User: The target is a BAG domain-containing protein from Chromatiaceae, possibly just one domain of it, and the binder is a nanobody.

Target sequence: MSMPAIQEQFPTTQVHSIESSPSTHDGSDHEQGWGLQRQQIAQHLLRDVETQRLPEALAIRKQVFSGEPITTAESDILAQMVKTVDQAAALMDDEQDLGNVRRGVAKLRDEILARASLN

Starting nanobody: QVQLVESGGGLVQAGGSLRLSCVVSGSVSYNFISGWYRQAPGKQRELVAAIINDSNPYYVDSVKGRFTISKDNAKKTVYLQMNSLKPEDTADYFCNLIQLGGPGADVWGQGTQVTVSS

Predicted complex (target, then binder):
Amino acid sequence: MSMPAIQEQFPTTQVHSIESSPSTHDGSDHEQGWGLQRQQIAQHLLRDVETQRLPEALAIRKQVFSGEPITTAESDILAQMVKTVDQAAALMDDEQDLGNVRRGVAKLRDEILARASLN
Amino acid sequence: QVQLVESGGGLVQAGGSLRLSCVVSGSVSYNFISGWYRQAPGKQRELVAAIINDSNPYYVDSVKGRFTISKDNAKKTVYLQMNSLKPEDTADYFCNLIQLGGPGADVWGQGTQVTVSS
């Protein structure tokens, strides 16, 4: 089982310039400032993943790969990481470059849970 | 159908406090983001605070440390506690639910007026 460097999945998450390309959907009459506010929330969520959720998930991974079982609280932390990225992606246009981040956090969660089931 | 009803606005002196409530009726998915917005006369509506998960609130800089967003899932209510109010906080305050996933439109309430006098 490959243990790819998770940093390769998120090498430039914080360099994503979300504010430079606000998007509008389906021709609705939303004001330009409304789309910018969605991007502000999404940017906050992505920074939270980078600075809080991902480090927590990596700490859990270290424990699990050393042979420790996963707790319910730790499983919830992994679920919240994935949910946070999905929420950020839903606030942005489908053409935003978040697919790699979404796949990366989901893969990380799945690797940890798969290893935990063997412990 | 989802409906939002705001309450709790009013006239308050500078330095005072108000608590806004937004009651959500109808079927609500766990994939909503709740937010409070405000619009002062002649200005565009601006985000004030959003709550994504119970432990992940977002605030604009002008209200950090003074305003607290929270929710009570059992009561289907989103709150905005506003402390240390300033005249520049005077605005119509709107509750909003952002629907995640799919092409659904966001849901807005009718607003509640907050007036802060000096």
């Amino acid at each position: 089982m490959s243990m790819p460097a998770i940093q390769e999945q998120f090498p430039t998450t914080q360099v994503h310039s979300i504010e430079s390309s606000p998007s509008t959907h389906d021709g609705s009459d939303h004001e330009q400032g409304w789309g910018l506010q969605r991007q502000q929330i999404a940017q906050h969520l992505l920074r939270d993943v980078e600075t809080q959720r991902l480090p927590e998930a990596l700490a859990i991974r270290k424990q699990v790969f050393s042979g420790e079982p996963i707790t319910t609280a730790e499983s919830d932390i992994l679920a919240q990481m994935v949910k946070t990225v999905d929420q950020a992606a839903a606030l942005m246009d489908d053409e935003q470059d978040l697919g790699n981040v979404r796949r990366g956090v989901a893969k990380l969660r799945d690797e940890i849970l798969a290893r935990a089931s063997l412990n | 159908q989802v409906q939002l009803v705001e309450s709790g606005g009013g006239l308050v002196q500078a330095g005072g406090s108000l608590r806004l409530s937004c009651v959500v009726s109808g079927s609500v998915s766990y994939n909503f983001i709740s937010g409070w917005y405000r619009q002062a006369p002649g200005k565009q509506r601006e985000l004030v605070a959003a709550i994504i998960n119970d432990s992940n609130p977002y605030y604009v800089d002008s209200v950090k440390g003074r305003f607290t967003i929270s929710k009570d899932n059992a009561k289907k209510t989103v709150y905005l506690q506003m402390n240390s109010l300033k005249p520049e906080d005077t605005a119509d305050y709107f509750c909003n639910l952002i629907q995640l996933g799919g092409p659904g439109a966001d849901v807005w309430g009718q607003g509640t007026q907050v007036t802060v006098s000096s």

Where is the site?

Advisor: It lies on the target's helices. Nanobody framework residues Y37, R45, L47 and W108 gather around target W34, Q37 and I41. CDR2 meets target I41, H44, L45 and D48, CDR1 meets target L91, and CDR3 reaches target W34, R38, Q87 and L91. Numbering is sequential along each chain and follows no antibody scheme.

All structures and mutation effects here are inferred from computed predictions, not measured. Each design mutates the best nanobody so far, called the reference.

User: N96 has no steady target contact, while L100 rests against target Q87 and L91. Is N96→M/L100→P predicted to bind worse than the reference?

Advisor: Yes, worse. The nanobody can no longer be placed reliably on the target. Proline may distort CDR3, but the two mutations' effects cannot be separated.

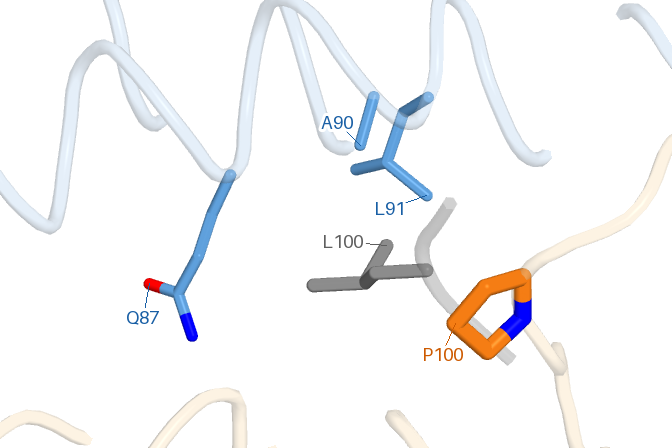
L100→P, with the old side chain gray, the new one orange, and target Q87, A90 and L91 blue. In every panel, a dashed line is a polar contact in that particular model; the text counts only contacts that most of the models share.

User: N53 grazes target Q80, T84 and Q87, and Y58 leans on target H44. Does N53→Q/Y58→G improve predicted binding?

Advisor: No, it is a regression, and the binding arrangement becomes uncertain. Losing the tyrosine ring is a plausible cause, though the longer glutamine could contribute.

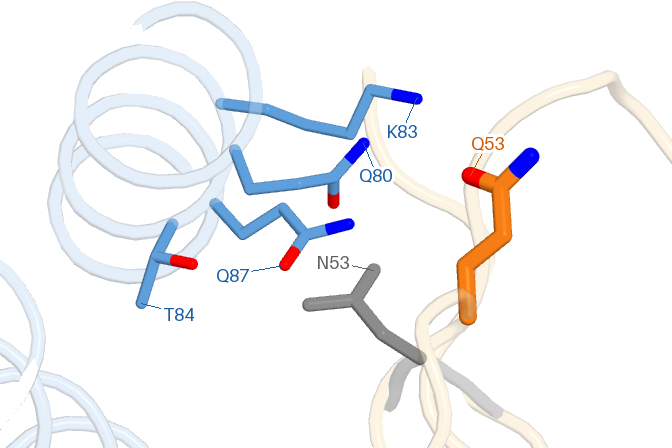
N53→Q beside target Q80, K83, T84 and Q87.

User: I52 in CDR2 sits against target I41 and L45. Does I52→T push expected affinity up or down?

Advisor: Up, by a large margin, and this becomes the reference. T52 touches target L45 and Q87. Binder D54 gains contact with target Q80 and a hydrogen bond to target Q87, while Y58 reaches target Q40. A smaller, more polar side chain may let CDR2 settle against these polar neighbours.

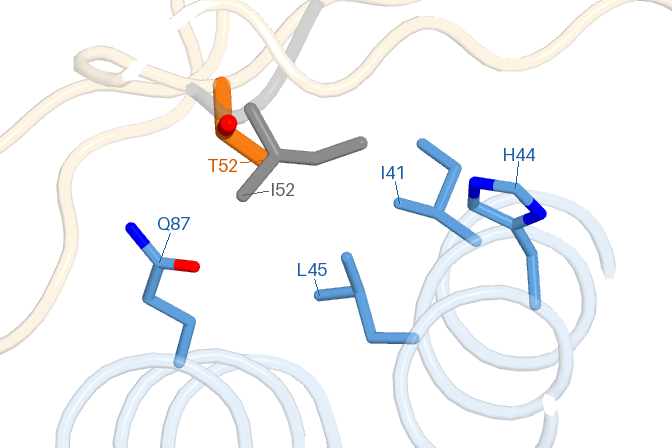
I52→T among target I41, H44, L45 and Q87.

User: I33 in CDR1 contacts target L91, and D106 in CDR3 forms a salt bridge with target R38. Is I33→M/D106→P deleterious to modelled binding?

Advisor: Yes, severely, and no dependable complex emerges. Proline cannot supply the salt bridge and restricts the backbone, although methionine may also fit poorly.

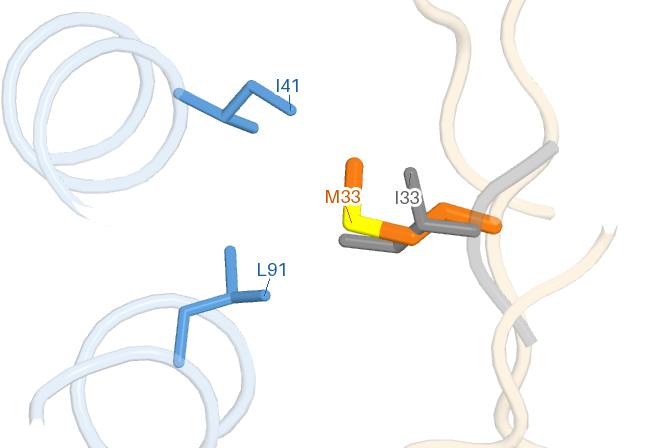
I33→M near target I41 and L91.

User: T52 touches target L45 and Q87, while G101 in CDR3 only brushes target A90. Is T52→N/G101→V enhancing, neutral or detrimental for predicted affinity?

Advisor: Neutral, so the reference stays. N52 and N53 hydrogen-bond to target Q87, D54 pairs with target R53, and V101 finds no steady partner. Hydrogen bonds from binder R45 to target Q37 and binder D54 to target Q87 disappear, so gains and losses may cancel.

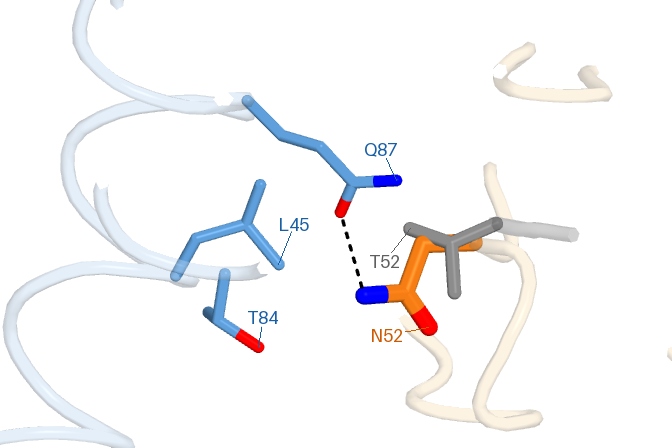
T52→N beside target L45, T84 and Q87.

User: N56 in CDR2 hydrogen-bonds to target H44 and D48, and D106 pairs with target R38. Is N56→S/D106→R expected to bind worse than the reference?

Advisor: Yes, far worse, with no reliable placement. Arginine would face another positive charge, and serine may be too short to keep asparagine's bonds.

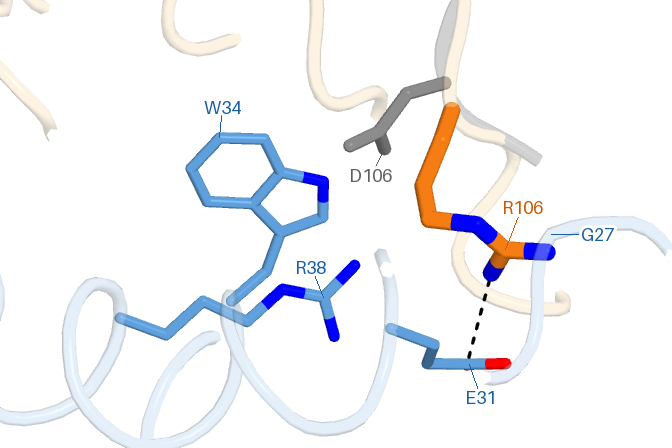
D106→R with target G27, E31, W34 and R38.

User: I98 in CDR3 lies against target R38 and L91. Is I98→Q an improvement in computed binding?

Advisor: No, a regression. Q98 touches target W34 and hydrogen-bonds to target R38, but leaves target L91, and binder D106 loses its salt bridge. The new hydrogen bond seems a poor trade for that charge pair and the nonpolar contact.

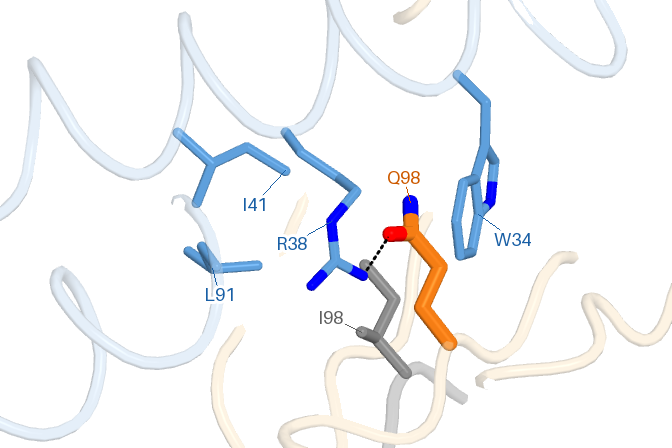
I98→Q among target W34, R38, I41 and L91.

User: Y58 rests on target Q40 and H44, and D106 pairs with target R38. Which way does Y58→L/D106→E move predicted affinity?

Advisor: Sharply down, leaving no trustworthy arrangement to inspect. The negative charge survives, so the missing ring, the longer acid or both may be responsible.

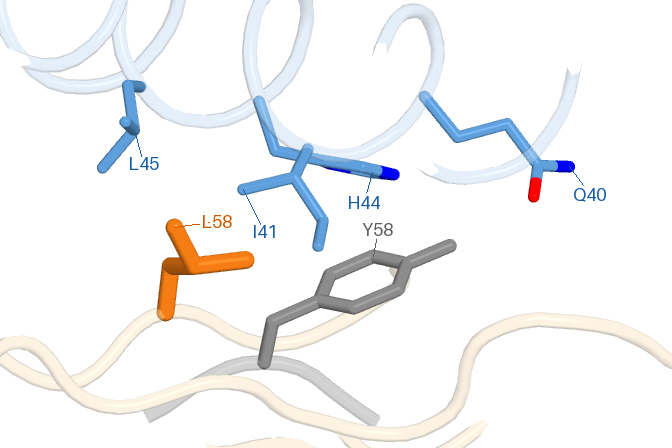
Y58→L beside target Q40, I41, H44 and L45.

User: D54 touches target Q80 and hydrogen-bonds to target Q87, while I98 contacts target R38 and L91. Is D54→E/I98→T predicted to harm binding?

Advisor: No, it is neutral and is not carried forward. E54 keeps the hydrogen bond and forms a salt bridge with target K83, while T98 only skims isoleucine's partners. The added charge pair may offset the looser packing.

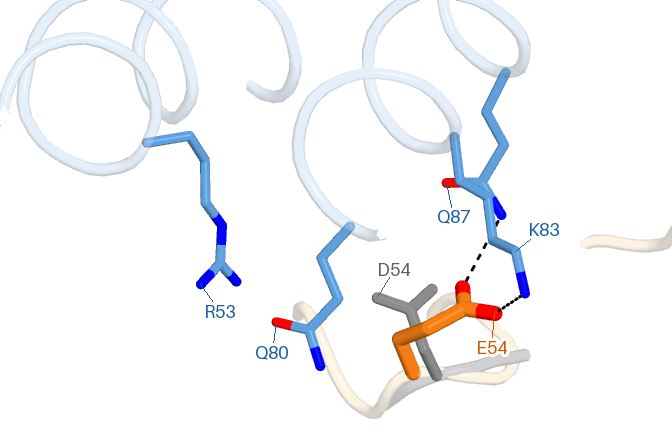
D54→E with target R53, Q80, K83 and Q87.

User: A50 in CDR2 sits against target I41. How would you classify the effect of A50→L on modelled affinity?

Advisor: Strongly detrimental. The prediction no longer settles on a complex. Alanine probably occupies a space too tight for leucine, however well nonpolar chemistry suits that patch.

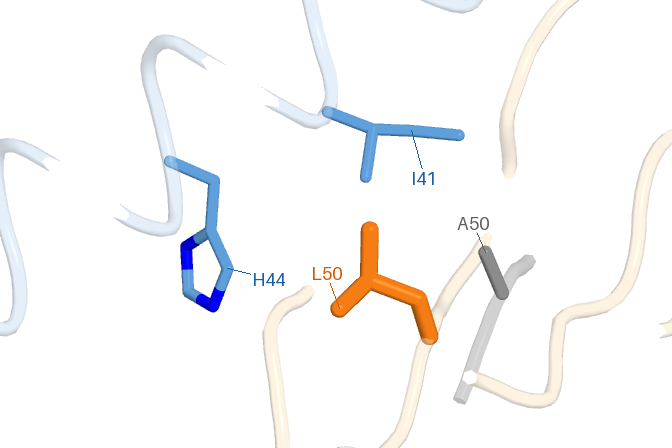
A50→L near target I41 and H44.

User: Y58 contacts target Q40 and H44, and D106 bridges to target R38. Is Y58→F/D106→E predicted to bind worse than the reference?

Advisor: Yes, worse. E106 keeps the salt bridge, but F58 retains only target H44, and binder Y37 loses contact with target W34. The longer acid may shift nearby packing, though this pair does not isolate it.

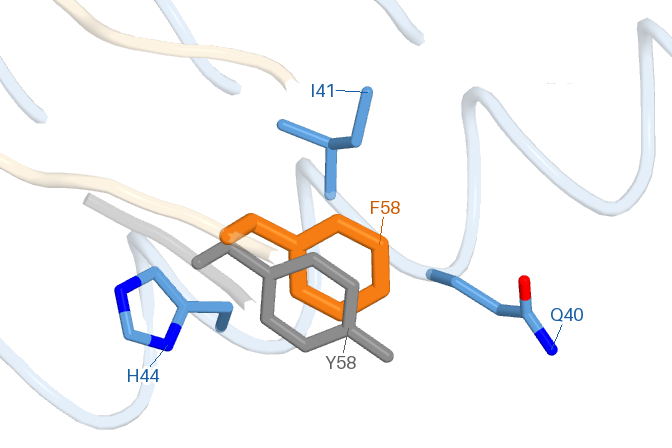
Y58→F beside target Q40, I41 and H44.

User: N53 lightly touches target K83 and Q87, and G104 in CDR3 has no steady partner. Does N53→D/G104→I improve expected binding?

Advisor: Yes, an improvement, and both mutations join I52→T in the reference. D53 forms a salt bridge with target K83 and a hydrogen bond to target Q87, while I104 lies against target R38. Binder Y30 gains a backbone hydrogen bond to target K83, and D54 pairs with target R53. In exchange, T52 and D54 release target Q87, and I98 releases target R38. Better charge matching and added packing could each help.

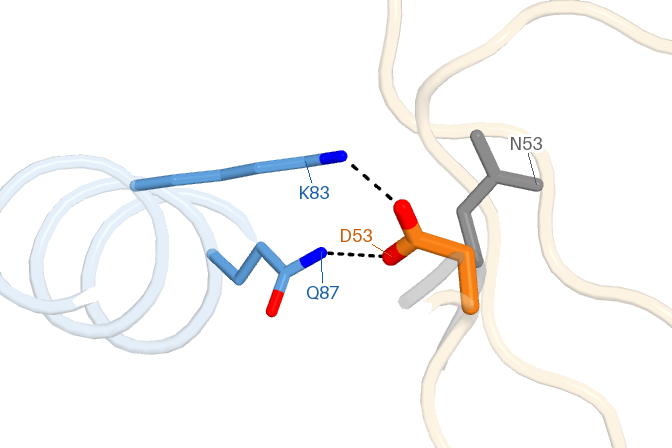
N53→D with target K83 and Q87.

User: Y30 in CDR1 has that backbone bond to target K83, and Y58 rests on target Q40 and H44. Does Y30→S/Y58→F push computed affinity up or down?

Advisor: Neither direction, it seems, so the reference stands. Both new residues keep those contacts, and binder I104 also reaches target A90. Neither the ring at 30 nor the hydroxyl at 58 appears essential.

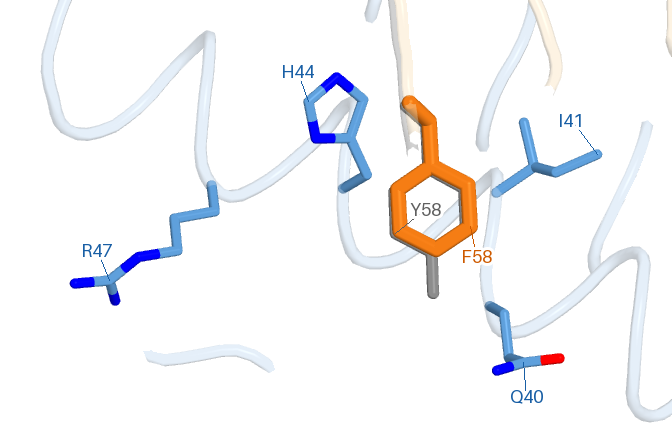
Y58→F near target Q40, I41, H44 and R47.

User: Is Y58→L alone, replacing the ring against target Q40 and H44, deleterious to predicted binding?

Advisor: Yes, deleterious. L58 touches target I41 and H44 but loses target Q40, while binder I104 adds target A90. A flat aromatic ring probably covers this surface better than a branched side chain.

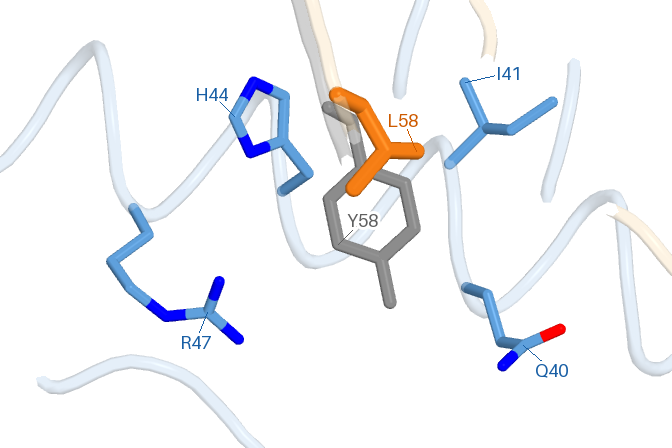
Y58→L near target Q40, I41, H44 and R47.

User: D53 bonds with target K83 and Q87, and L100 leans on target Q87. Is D53→R/L100→P enhancing, neutral or detrimental for expected affinity?

Advisor: Highly detrimental, and its contacts cannot be read with confidence. Arginine probably repels target K83, and proline may bend CDR3 unfavorably. Either could account for the drop.

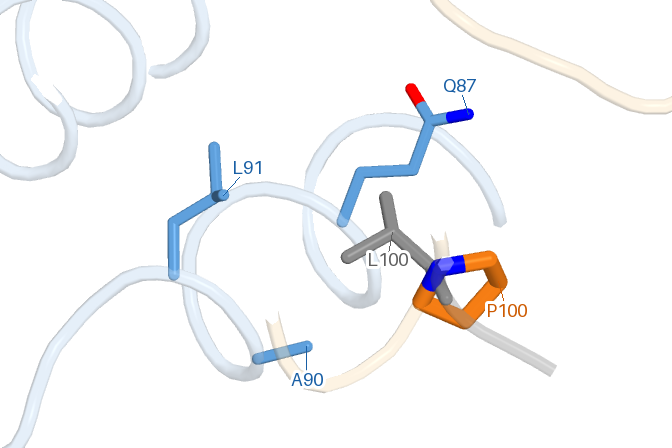
L100→P, overlaid on the reference's pose, with target Q87, A90 and L91.

User: Y30 has a backbone bond to target K83, and Y58 covers target Q40 and H44. Is Y30→F/Y58→R modelled as a worse binder than the reference?

Advisor: Yes, much worse, with no convincing placement. Since position 30 appears to accept serine, replacing the ring at 58 with a flexible, charged chain is the likelier cause.

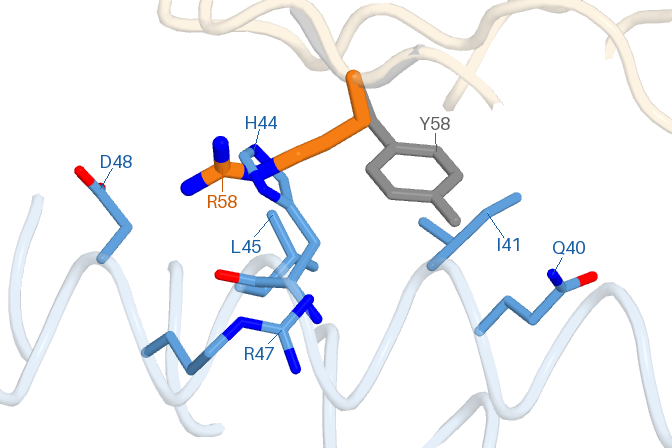
Y58→R, overlaid on the reference's pose, with target Q40, H44, R47 and D48.

User: Y30 bonds through its backbone to target K83, and I98 contacts target L91. Does Y30→D/I98→M improve predicted binding?

Advisor: Yes, an improvement, and it becomes the reference. D30 keeps the backbone bond, while M98 touches both target R38 and L91. Flexible methionine may span that gap better, and aspartate may suit the nearby positive charge of target K83, but neither can be credited alone.

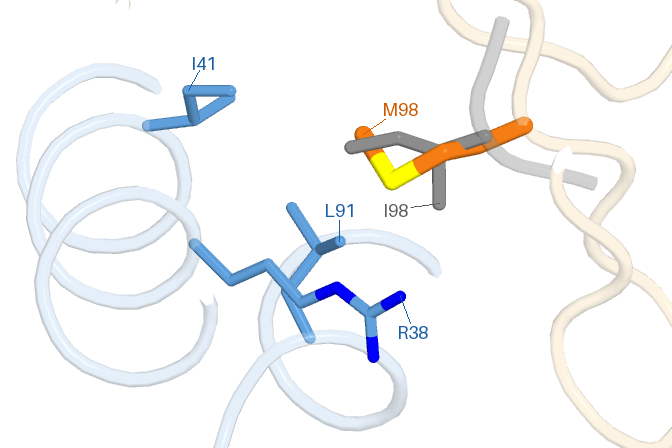
I98→M among target R38, I41 and L91.

User: Y58 still lies on target Q40 and H44. Does Y58→S raise or lower modelled affinity?

Advisor: It lowers it. S58 touches only target H44, and a new contact between binder Y37 and target Q37 does not compensate. Serine is probably too small to stand in for the ring.

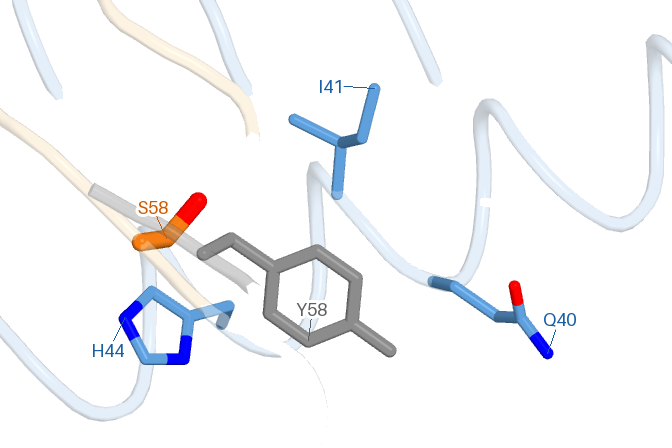
Y58→S beside target Q40, I41 and H44.

User: Y58 meets target Q40 and H44, and I104 now meets target R38 and L91. Is Y58→S/I104→V deleterious to computed binding?

Advisor: Yes, deleterious. S58 keeps only target H44 and V104 only target R38, though binder I33 gains target I41. The serine mutation is unfavorable by itself, so valine's share is unclear.

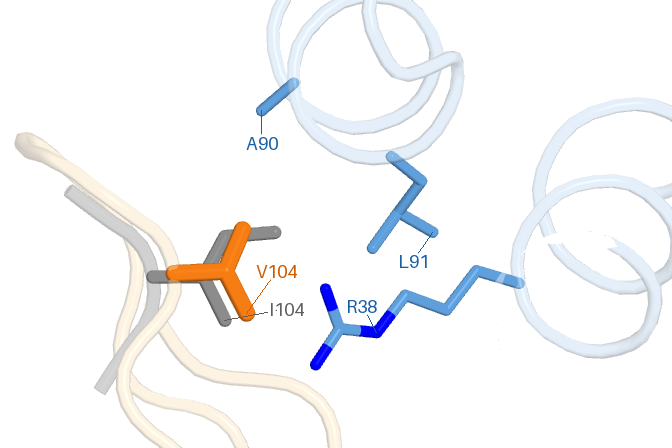
I104→V with target R38, A90 and L91.

User: Which design is best overall?

Advisor: The one carrying Y30→D/I52→T/N53→D/I98→M/G104→I. It is predicted to bind far better than the starting nanobody, with a confidently modelled interface.

Its sequence: QVQLVESGGGLVQAGGSLRLSCVVSGSVSDNFISGWYRQAPGKQRELVAAITDDSNPYYVDSVKGRFTISKDNAKKTVYLQMNSLKPEDTADYFCNLMQLGGPIADVWGQGTQVTVSS

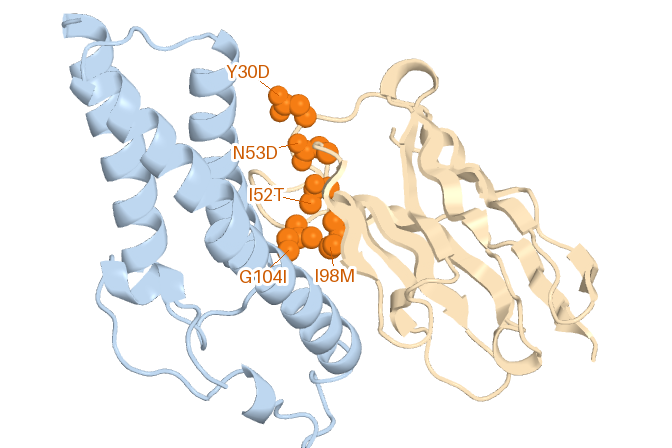
The whole final complex, with the target pale blue, the binder pale orange, and side chains that differ from the start as orange spheres.

User: What does this target want from a binder?

Advisor: The predictions favor nonpolar packing combined with well-placed acids. Binder Y37, R45 and W108 surround target W34, binder L47 and A50 cover target I41, and binder I33, M98 and I104 meet target L91. Binder D53, D54 and D106 pair with target K83, R53 and R38 respectively, while binder N56 hydrogen-bonds to target H44 and D48.

The clearest preferences, backed by single mutations, are for a small polar residue at binder position 52, little bulk at 50 and an aromatic ring at 58. Aspartate at 53 with isoleucine at 104, and aspartate at 30 with methionine at 98, are supported only as pairs.

The predictions disfavor leucine at 50, glutamine at 98 and nonaromatic replacements at 58. On the less direct evidence of paired mutations, they also favor keeping aspartate at 106, keeping proline out of 100 and 106, and avoiding arginine at 53 or 106, where it would face the target's own positive charges.